Variants of a minibinder against an HD domain-containing protein

The target was an HD domain-containing protein from Gammaproteobacteria.

Target sequence: MKKAKFTSIDQMTTDEWQIIEAFEMQEIKKLPEMIIEQLKLLGKGHHQPYLIDRLQHSLQTATRAYKDNASEEMVIAALIHDIGDNLAAYNHASFAAALIQPYVTEKTYWIVKHHDIFQGYYYWDVLGLDKNSRDKFKSHPYFDECDYFCREWDRPSFDPDYETMSLEDFTPMIERIFTRKPYSVY

Starting binder sequence: LTEEQREYLEEGYDVAVSLVEDATKDFKRMISRAGEYFSPARVKEVYRLDLEEAVRRYSSDIDEFAASL

Computed backbone of the complex, before any changes:
């Protein structure tokens, strides 16, 4: 009675769906601790080429947003913005954006989704890429705040002397964001 | 209303209130930096969009509830 019996998804009954849904509702409550675990994994690069690891980068970005009096949602977006670096190296901004999308506003989603092209304004010259690639969004209502996110919070977050809040300090905020009623994305 | 129906509506209301509070906090932050970092016209547009989103989400919850009656 605790397991569905179907061997093909089109065979699922309403009773089987109720068993599955009840289990899934319990599993989604684990999202905050799964996010925390993924953030900790960002810090495990023993041979990272930067002065700080990627967890410290994430903590600096979130701390700067917090001290700048950003909304709790935006502070957590700053904490999470690079969470896809390990699993989604070629589309990390889209990865992080998809993760938060059910729990945040369109503004926060849009900023995280495009933070890679906006951050590129500050360093893509060094890569031989067009730093002005973000200009296709010049008239978008969130252009200025996405630039602000990158200029004031993300760009400076490579400083080994910057004092951050801890991951533990952000944990209650992570829990509040990811346990609230989700917004449907379908 | 059943207790489950009441809880559904109250949860949607609480989220909508939180979205308005966050939008207002962001508006205050951005307007305090208008002219230096943000265009005043852009700040107003963003605030309007944030408030419209809060209304849309709560209105959608009400529609879903009404469909369940």
């Amino acid at each position: 009675m605790k397991k569905a019996k179907f061997t093909s998804i089109d065979q699922m009954t309403t009773d089987e769906w109720q068993i599955i849904e009840a289990f899934e509702m319990q599993e989604i409550k684990k999202l905050p601790e799964m996010i925390i675990e993924q953030l900790k994994l960002l810090g495990k690069g023993h041979h990272q080429p930067y002065l700080i690891d990627r967890l410290q980068h994430s903590l600096q970005t979130a701390t700067r947003a917090y001290k700048d009096n950003a909304s709790e949602e935006m502070v957590i977006a700053a904490l999470i913005h690079d969470i896809g670096d390990n699993l989604a190296a070629y589309n990390h901004a889209s990865f992080a954006a998809a993760l938060i999308q059910p729990y945040v506003t369109e503004k926060t989603y849009w900023i995280v989704k495009h933070h890679d092209i906006f951050q590129g304004y500050y360093y893509w010259d060094v890569l031989g890429l067009d730093k002005n690639s973000r200009d296709k969004f010049k008239s978008h209502p969130y252009f200025d705040e996405c630039d602000y996110f990158c200029r004031e919070w993300d760009r400076p977050s490579f400083d080994p002397d910057y004092e951050t809040m801890s991951l533990e300090d952000f944990t209650p905020m992570i829990e509040r964001i990811f346990t609230r009623k989700p917004y449907s994305v379908y | 209303l059943t207790e489950e129906q009441r809880e559904y509506l109250e949860e949607g209301y609480d989220v909508a209130v939180s979205l308005v509070e966050d939008a207002t906090k962001d508006f205050k932050r951005m307007i305090s930096r208008a002219g230096e970092y943000f265009s005043p016209a852009r700040v107003k547009e963003v605030y309007r969009l944030d408030l419209e989103e809060a209304v849309r989400r709560y209105s959608s919850d009400i529609d879903e509830f009404a469909a369940s009656l």

All structures and effects were computed rather than measured, with each effect judged by comparing predicted interfaces.

Mutant 1 changed alanine 41 to glutamate and glutamate 64 to lysine in the binder, and was predicted to bind about as well as the start. Both sites lay in helix 2 and had no steady contact with the target before or after. The start remained the parent, the best design so far and the basis for further edits.

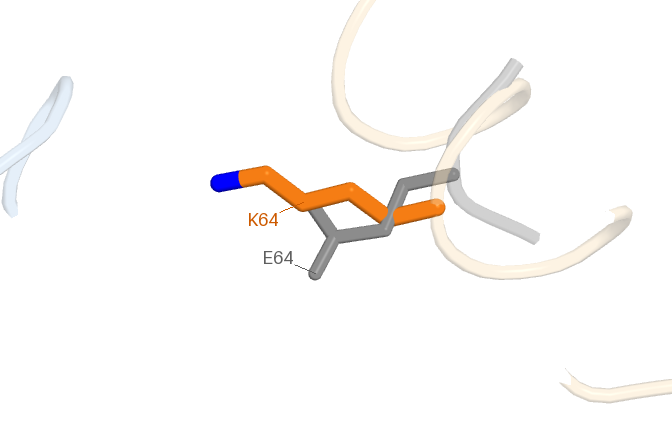
Glutamate 64 to lysine, with the old side chain gray and the new one orange; target residues, blue in close-ups, are too distant to appear here. Each close-up shows one of several predicted models, with close polar atoms joined by dashes; the text goes by what most predictions agree on, which may be fewer bonds.

Mutant 2 combined aspartate 22 to glycine, arginine 29 to lysine and tyrosine 37 to phenylalanine. Predicted affinity decreased sharply, and the binder could not be placed reliably. In the parent, Arg29 of helix 1 formed a salt bridge with target Glu145 and lay against Asp68 and Trp153, while the binder's loop residue Tyr37 touched target Tyr148, Arg151 and Glu152. Losing arginine's broad charged group or tyrosine's hydroxyl may have disturbed these contacts.

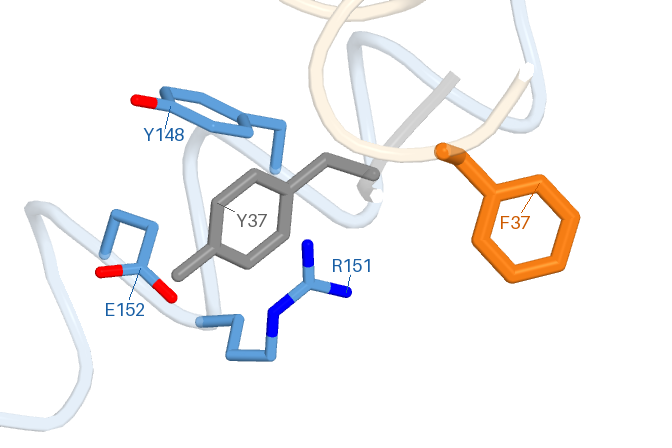
Tyrosine 37 to phenylalanine, overlaid on the parent's pose, with target Tyr148, Arg151 and Glu152.

Mutant 3, aspartate 22 to glycine with alanine 41 to glutamate, was predicted to bind far better. Binder Asp22 in helix 1 had rested on target Ser71, close to the negative Glu73. Glycine only grazed Ser71 and probably relieved the charge repulsion. Binder Glu41 had no steady partner and had seemed neutral in mutant 1, which pointed to glycine here and to the other two edits as the trouble in mutant 2. This mutant became the parent.

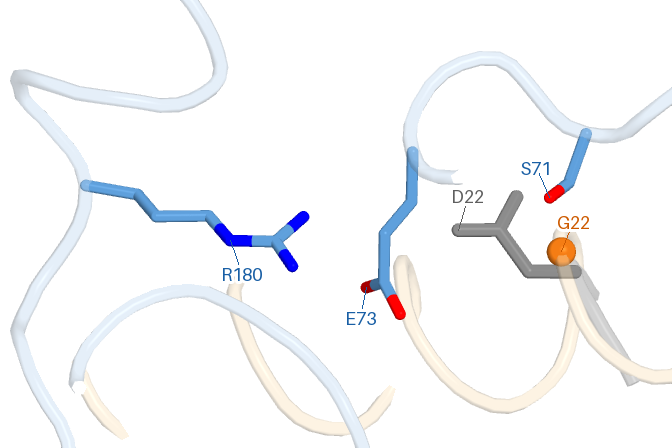
Aspartate 22 to glycine, with target Ser71, Glu73 and Arg180.

In mutant 4, lysine 25 to asparagine and arginine 57 to methionine were together predicted to be very harmful. No dependable complex emerged. Binder Lys25 in helix 1 had lain along target Asn69 and Ala70, and binder Arg57 in helix 2 had touched target Tyr183 while hydrogen bonding to the Val104 backbone. Asparagine has less reach and methionine cannot donate that bond, so either could have contributed.

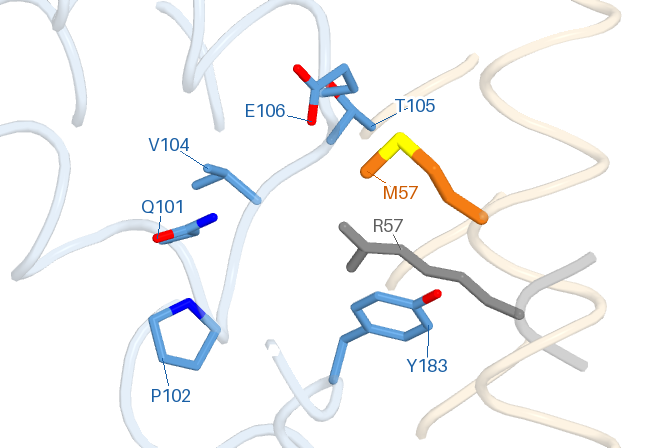
Arginine 57 to methionine, overlaid on the parent's pose, near target Val104, Thr105 and Tyr183.

Mutant 5 carried aspartate 26 to tryptophan and glutamate 53 to serine. It was predicted to bind much worse, and its position was uncertain. In helix 1, Asp26 had hydrogen bonded to target Ser71 and paired with Lys107, a polar role that a bulky indole seemed unlikely to fill. In helix 2, Glu53 had reached the backbone of target Glu106, probably too far for serine.

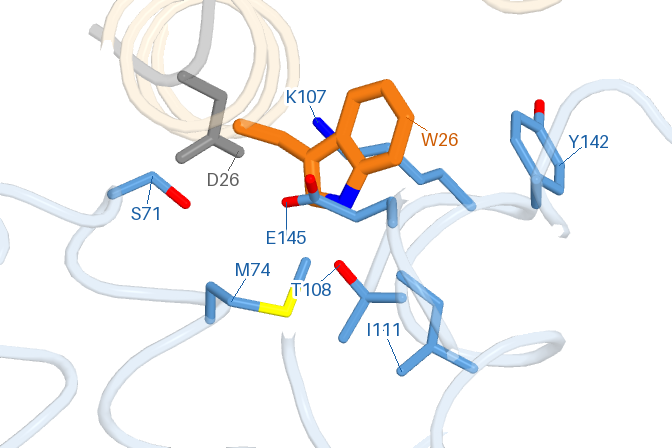
Aspartate 26 to tryptophan, overlaid on the parent's pose, near target Ser71, Lys107 and Glu145.

Mutant 6 changed phenylalanine 38 to arginine and arginine 57 to tyrosine, leaving predicted affinity essentially unchanged. The binder's loop residue Phe38 had covered target Asp144, Glu145 and Tyr148, whereas arginine found no lasting partner. Binder Tyr57 lost the bond to target Val104 but stayed against Tyr183. New packing of binder Leu19 on target Tyr183, and of binder Arg29 and Met30 on target Tyr148, may have compensated.

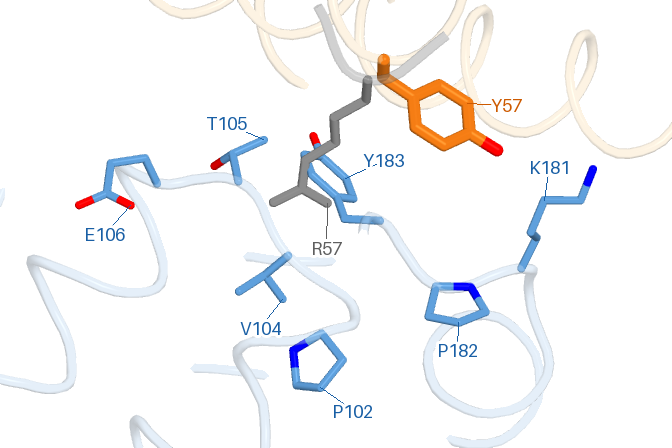
Arginine 57 to tyrosine, near target Val104, Lys181 and Tyr183.

With lysine 25 to tyrosine, arginine 42 to glutamate and arginine 57 to isoleucine, mutant 7 was predicted to bind far worse. It had no trustworthy placement. Arg42 in helix 2 had formed a salt bridge with target Asp144, so reversing its charge plausibly created repulsion, although the other edits also replaced contacting residues.

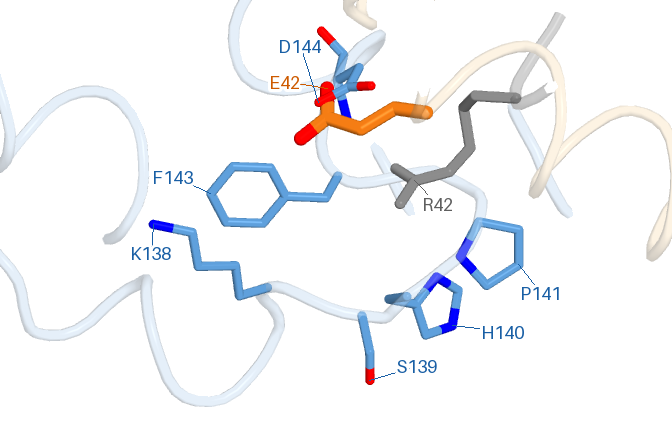
Arginine 42 to glutamate, overlaid on the parent's pose, near target Lys138, Pro141 and Asp144.

Mutant 8 introduced leucine 19 to phenylalanine, arginine 29 to serine and aspartate 50 to proline. Predicted affinity decreased greatly, and the binding geometry was unresolved. Binder Leu19 had only brushed the target, but Arg29 and Asp50 had made salt bridges to target Glu145 and Lys107, respectively. Neither replacement was charged, and proline may also have distorted helix 2.

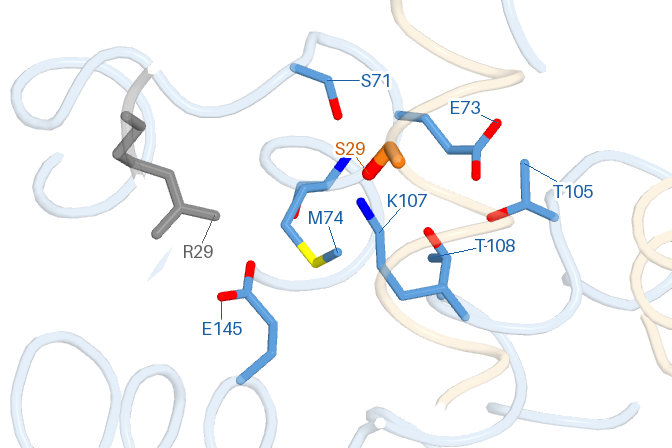
Arginine 29 to serine, overlaid on the parent's pose, near target Ser71, Lys107 and Glu145.

Mutant 9 paired aspartate 26 to tryptophan with valine 46 to phenylalanine, a combination predicted to be strongly harmful. The complex was again uncertain. Beyond the loss of the polar bonds from binder Asp26, a large ring may have crowded the spot where Val46 of helix 2 had met target Pro141 and Tyr142.

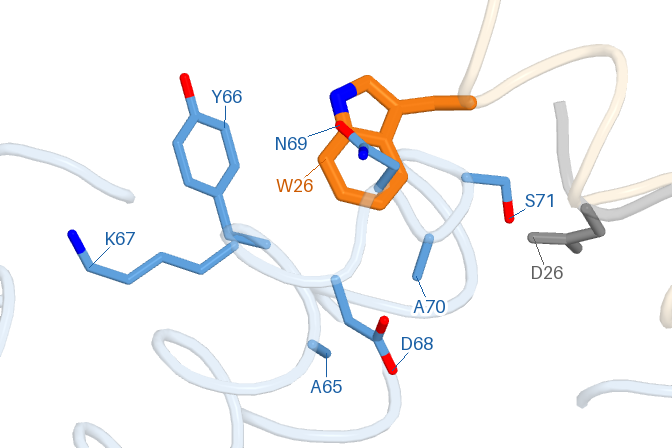
Aspartate 26 to tryptophan, overlaid on the parent's pose, with target Ala65 through Ser71.

Mutant 10 changed aspartate 50 to glutamate, glutamate 64 to lysine and phenylalanine 65 to valine, and was predicted to bind better. Binder Glu50, one carbon longer, kept the salt bridge to target Lys107 and added a hydrogen bond to Thr105. The other two helix 2 sites made no steady contact. Extra reach was a plausible explanation, though it was not tested alone. All three edits passed into the new parent.

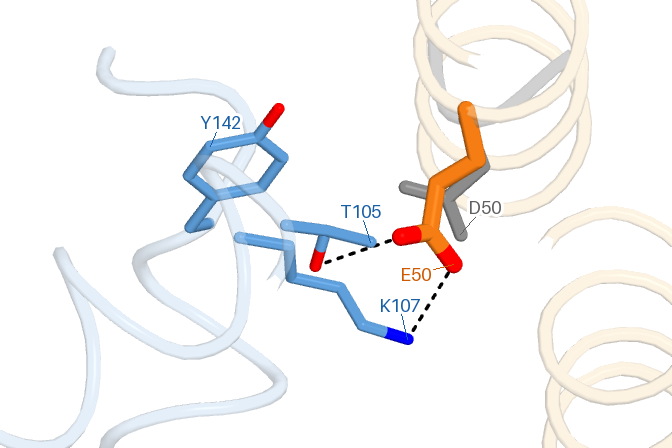
Aspartate 50 to glutamate, with target Thr105, Lys107 and Tyr142.

In mutant 11, glutamate 11 to leucine, serine 18 to threonine and arginine 57 to isoleucine decreased predicted affinity. In helix 1, Leu11 still touched target Lys181 and Thr18 still skimmed target Arg180. Binder Ile57 stayed against target Tyr183 but lost the Val104 hydrogen bond. Tyrosine had lost it too without an overall penalty, so isoleucine's short, branched shape or the accompanying edits may have mattered more.

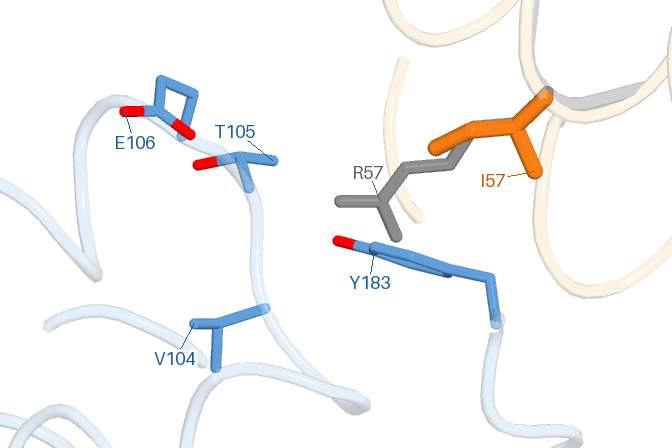
Arginine 57 to isoleucine, with target Val104, Thr105, Glu106 and Tyr183.

Mutant 12 combined methionine 30 to glutamate, glutamate 53 to tryptophan and arginine 57 to phenylalanine. It was predicted to bind much worse and could not be positioned with confidence. Binder Met30 had lain against target Glu145, where another acid would probably be repelled. The two aromatic residues also replaced side chains that had bonded to the target backbone at Glu106 and Val104.

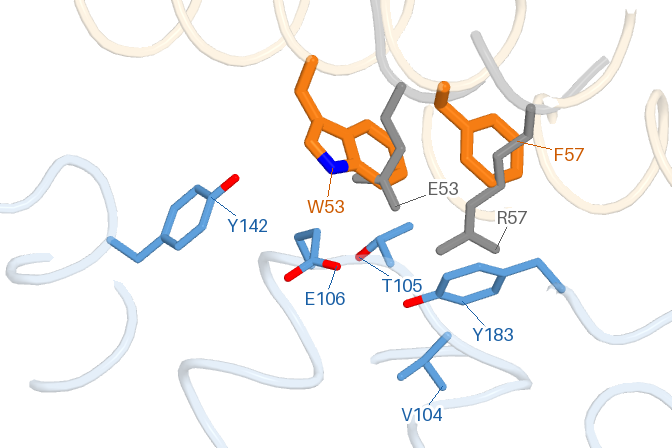
Glutamate 53 to tryptophan and arginine 57 to phenylalanine, overlaid on the parent's pose, near target Val104, Glu106 and Tyr183.

The edits in mutant 13, arginine 33 to lysine, tyrosine 37 to proline and phenylalanine 38 to alanine, were predicted to be harmless, with no clear gain. Lys33 in helix 1 preserved the salt bridge to target Asp68. In the binder's loop, Pro37 still met target Tyr148 and Arg151, and Ala38 met target Asp144, suggesting that neither aromatic ring was essential. The parent was kept.

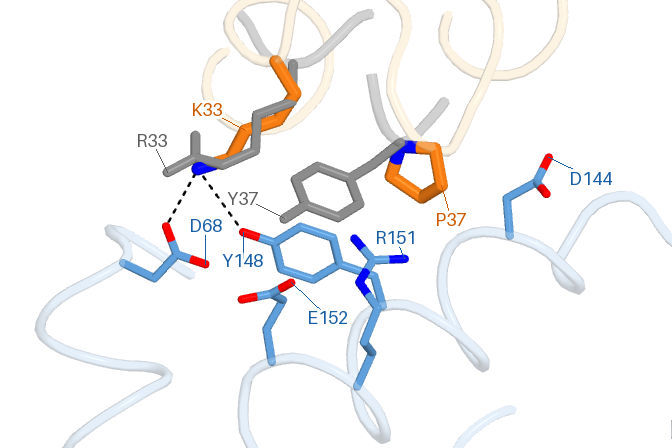
Tyrosine 37 to proline and arginine 33 to lysine, near target Asp68, Tyr148 and Arg151.

Mutant 14 carried aspartate 26 to glycine, arginine 42 to tyrosine and glutamate 53 to asparagine. A large decrease in predicted affinity followed, with no reliable binding arrangement. Salt bridges from binder Asp26 to target Lys107 and from binder Arg42 to target Asp144 were removed together, and the shorter Asn53 may have fallen short of the target backbone.

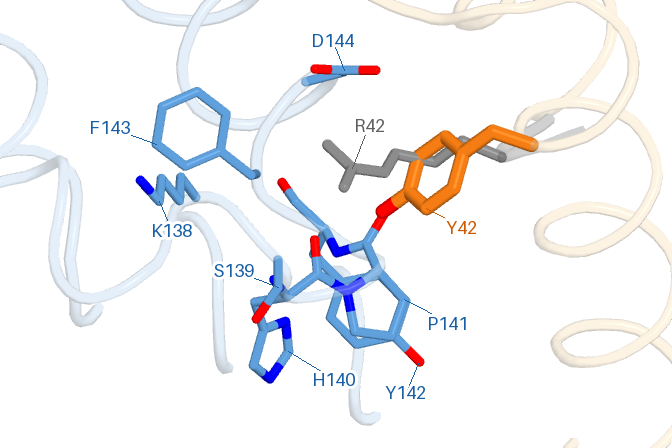
Arginine 42 to tyrosine, overlaid on the parent's pose, near target Lys138, Pro141 and Asp144.

In mutant 15, phenylalanine 27 to tyrosine and phenylalanine 38 to glutamate were jointly predicted to be helpful. Position 27 in helix 1 had no steady contact either way. Binder Glu38 gave up packing against target Glu145 and Tyr148 but formed a salt bridge with Arg151. The backbone of binder Ser39 also bonded to target Asp144, and binder Met30 reached target Tyr148. The new charge pair could explain the gain, though a contribution from binder Tyr27 was not excluded. This mutant became the parent.

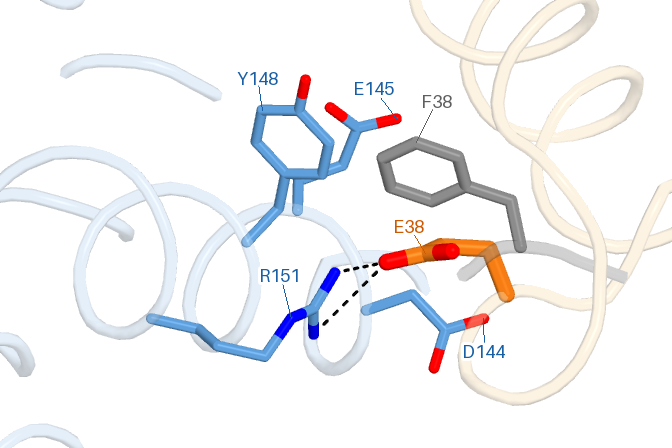
Phenylalanine 38 to glutamate, with target Asp144, Glu145, Tyr148 and Arg151.

Mutant 16, aspartate 26 to phenylalanine with tyrosine 37 to aspartate, was predicted to bind far worse. Binder Phe26 settled against target Ala70, Glu145, Tyr148 and Trp153, and binder Asp37 paired with target Arg151. These contacts apparently could not replace the hydrogen bonds to target Ser71 and the salt bridge to Lys107 that the aspartate at binder position 26 had supplied.

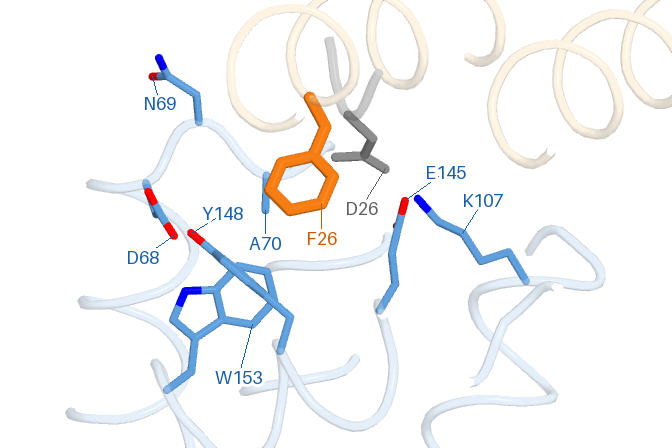
Aspartate 26 to phenylalanine, near target Ala70, Lys107, Glu145, Tyr148 and Trp153.

Mutant 17 changed valine 15 to glutamine, glutamate 50 to aspartate and lysine 64 to glutamate. Predicted affinity held about level, and the parent stayed. Gln15 in helix 1 lost valine's contact with target Arg180 but hydrogen bonded to Tyr183 and the Lys181 backbone. Binder Asp50 kept target Lys107 and lost Thr105, while binder Glu64 had no steady partner. Gains and losses may have cancelled, or the length of the acid at position 50 may have mattered little.

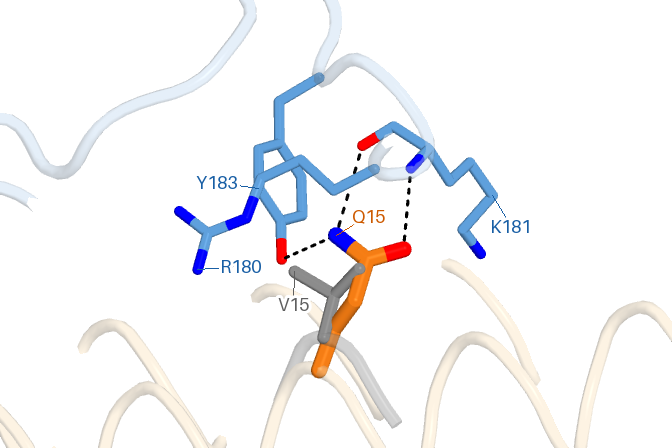
Valine 15 to glutamine, with target Arg180, Lys181 and Tyr183.

Mutant 15 ranked best overall and was predicted to bind far better than the start, with a confidently modelled interface. It differed from the start by Gly22, Tyr27, Glu38, Glu41, Glu50, Lys64 and Val65.

Final binder sequence: LTEEQREYLEEGYDVAVSLVEGATKDYKRMISRAGEYESPERVKEVYRLELEEAVRRYSSDIDKVAASL

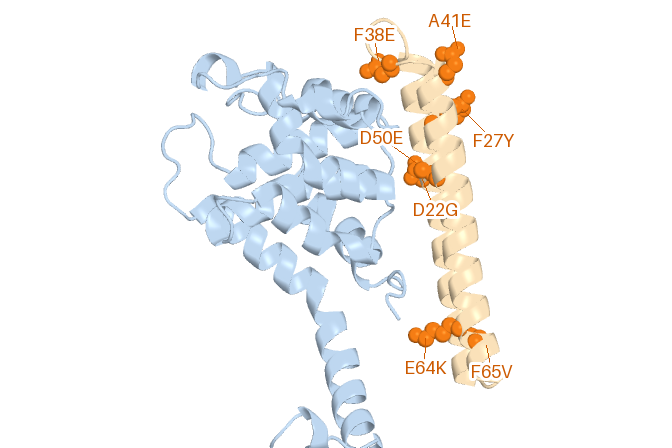
The final complex, with the target pale blue, the binder pale orange and side chains that differ from the start as orange spheres.

The predictions favored a binder that matched the target's local charges. Acids at binder positions 26 and 50 met target Lys107, and one at 38 met target Arg151. Arginine or lysine at binder position 33 paired with target Asp68, and arginine at 42 with target Asp144. A small, uncharged residue suited binder position 22, beside target Glu73. Binder Lys25, Arg29 and Glu53 supplied long polar side chains, Met30 packed against target Glu145 and Tyr148, and arginine or tyrosine at binder position 57 lay against target Tyr183. The binder's loop tolerated smaller residues at 37 and 38.

The predictions disfavored an acid at binder position 22, probably also at 30 and 42, and possibly proline within helix 2. Every mutant that replaced binder Lys25, Asp26, Arg29, Arg42 or Glu53 was predicted to bind far worse, although none of these was edited alone. The most repeated warning was against trading the polar bonds of Asp26 for aromatic bulk.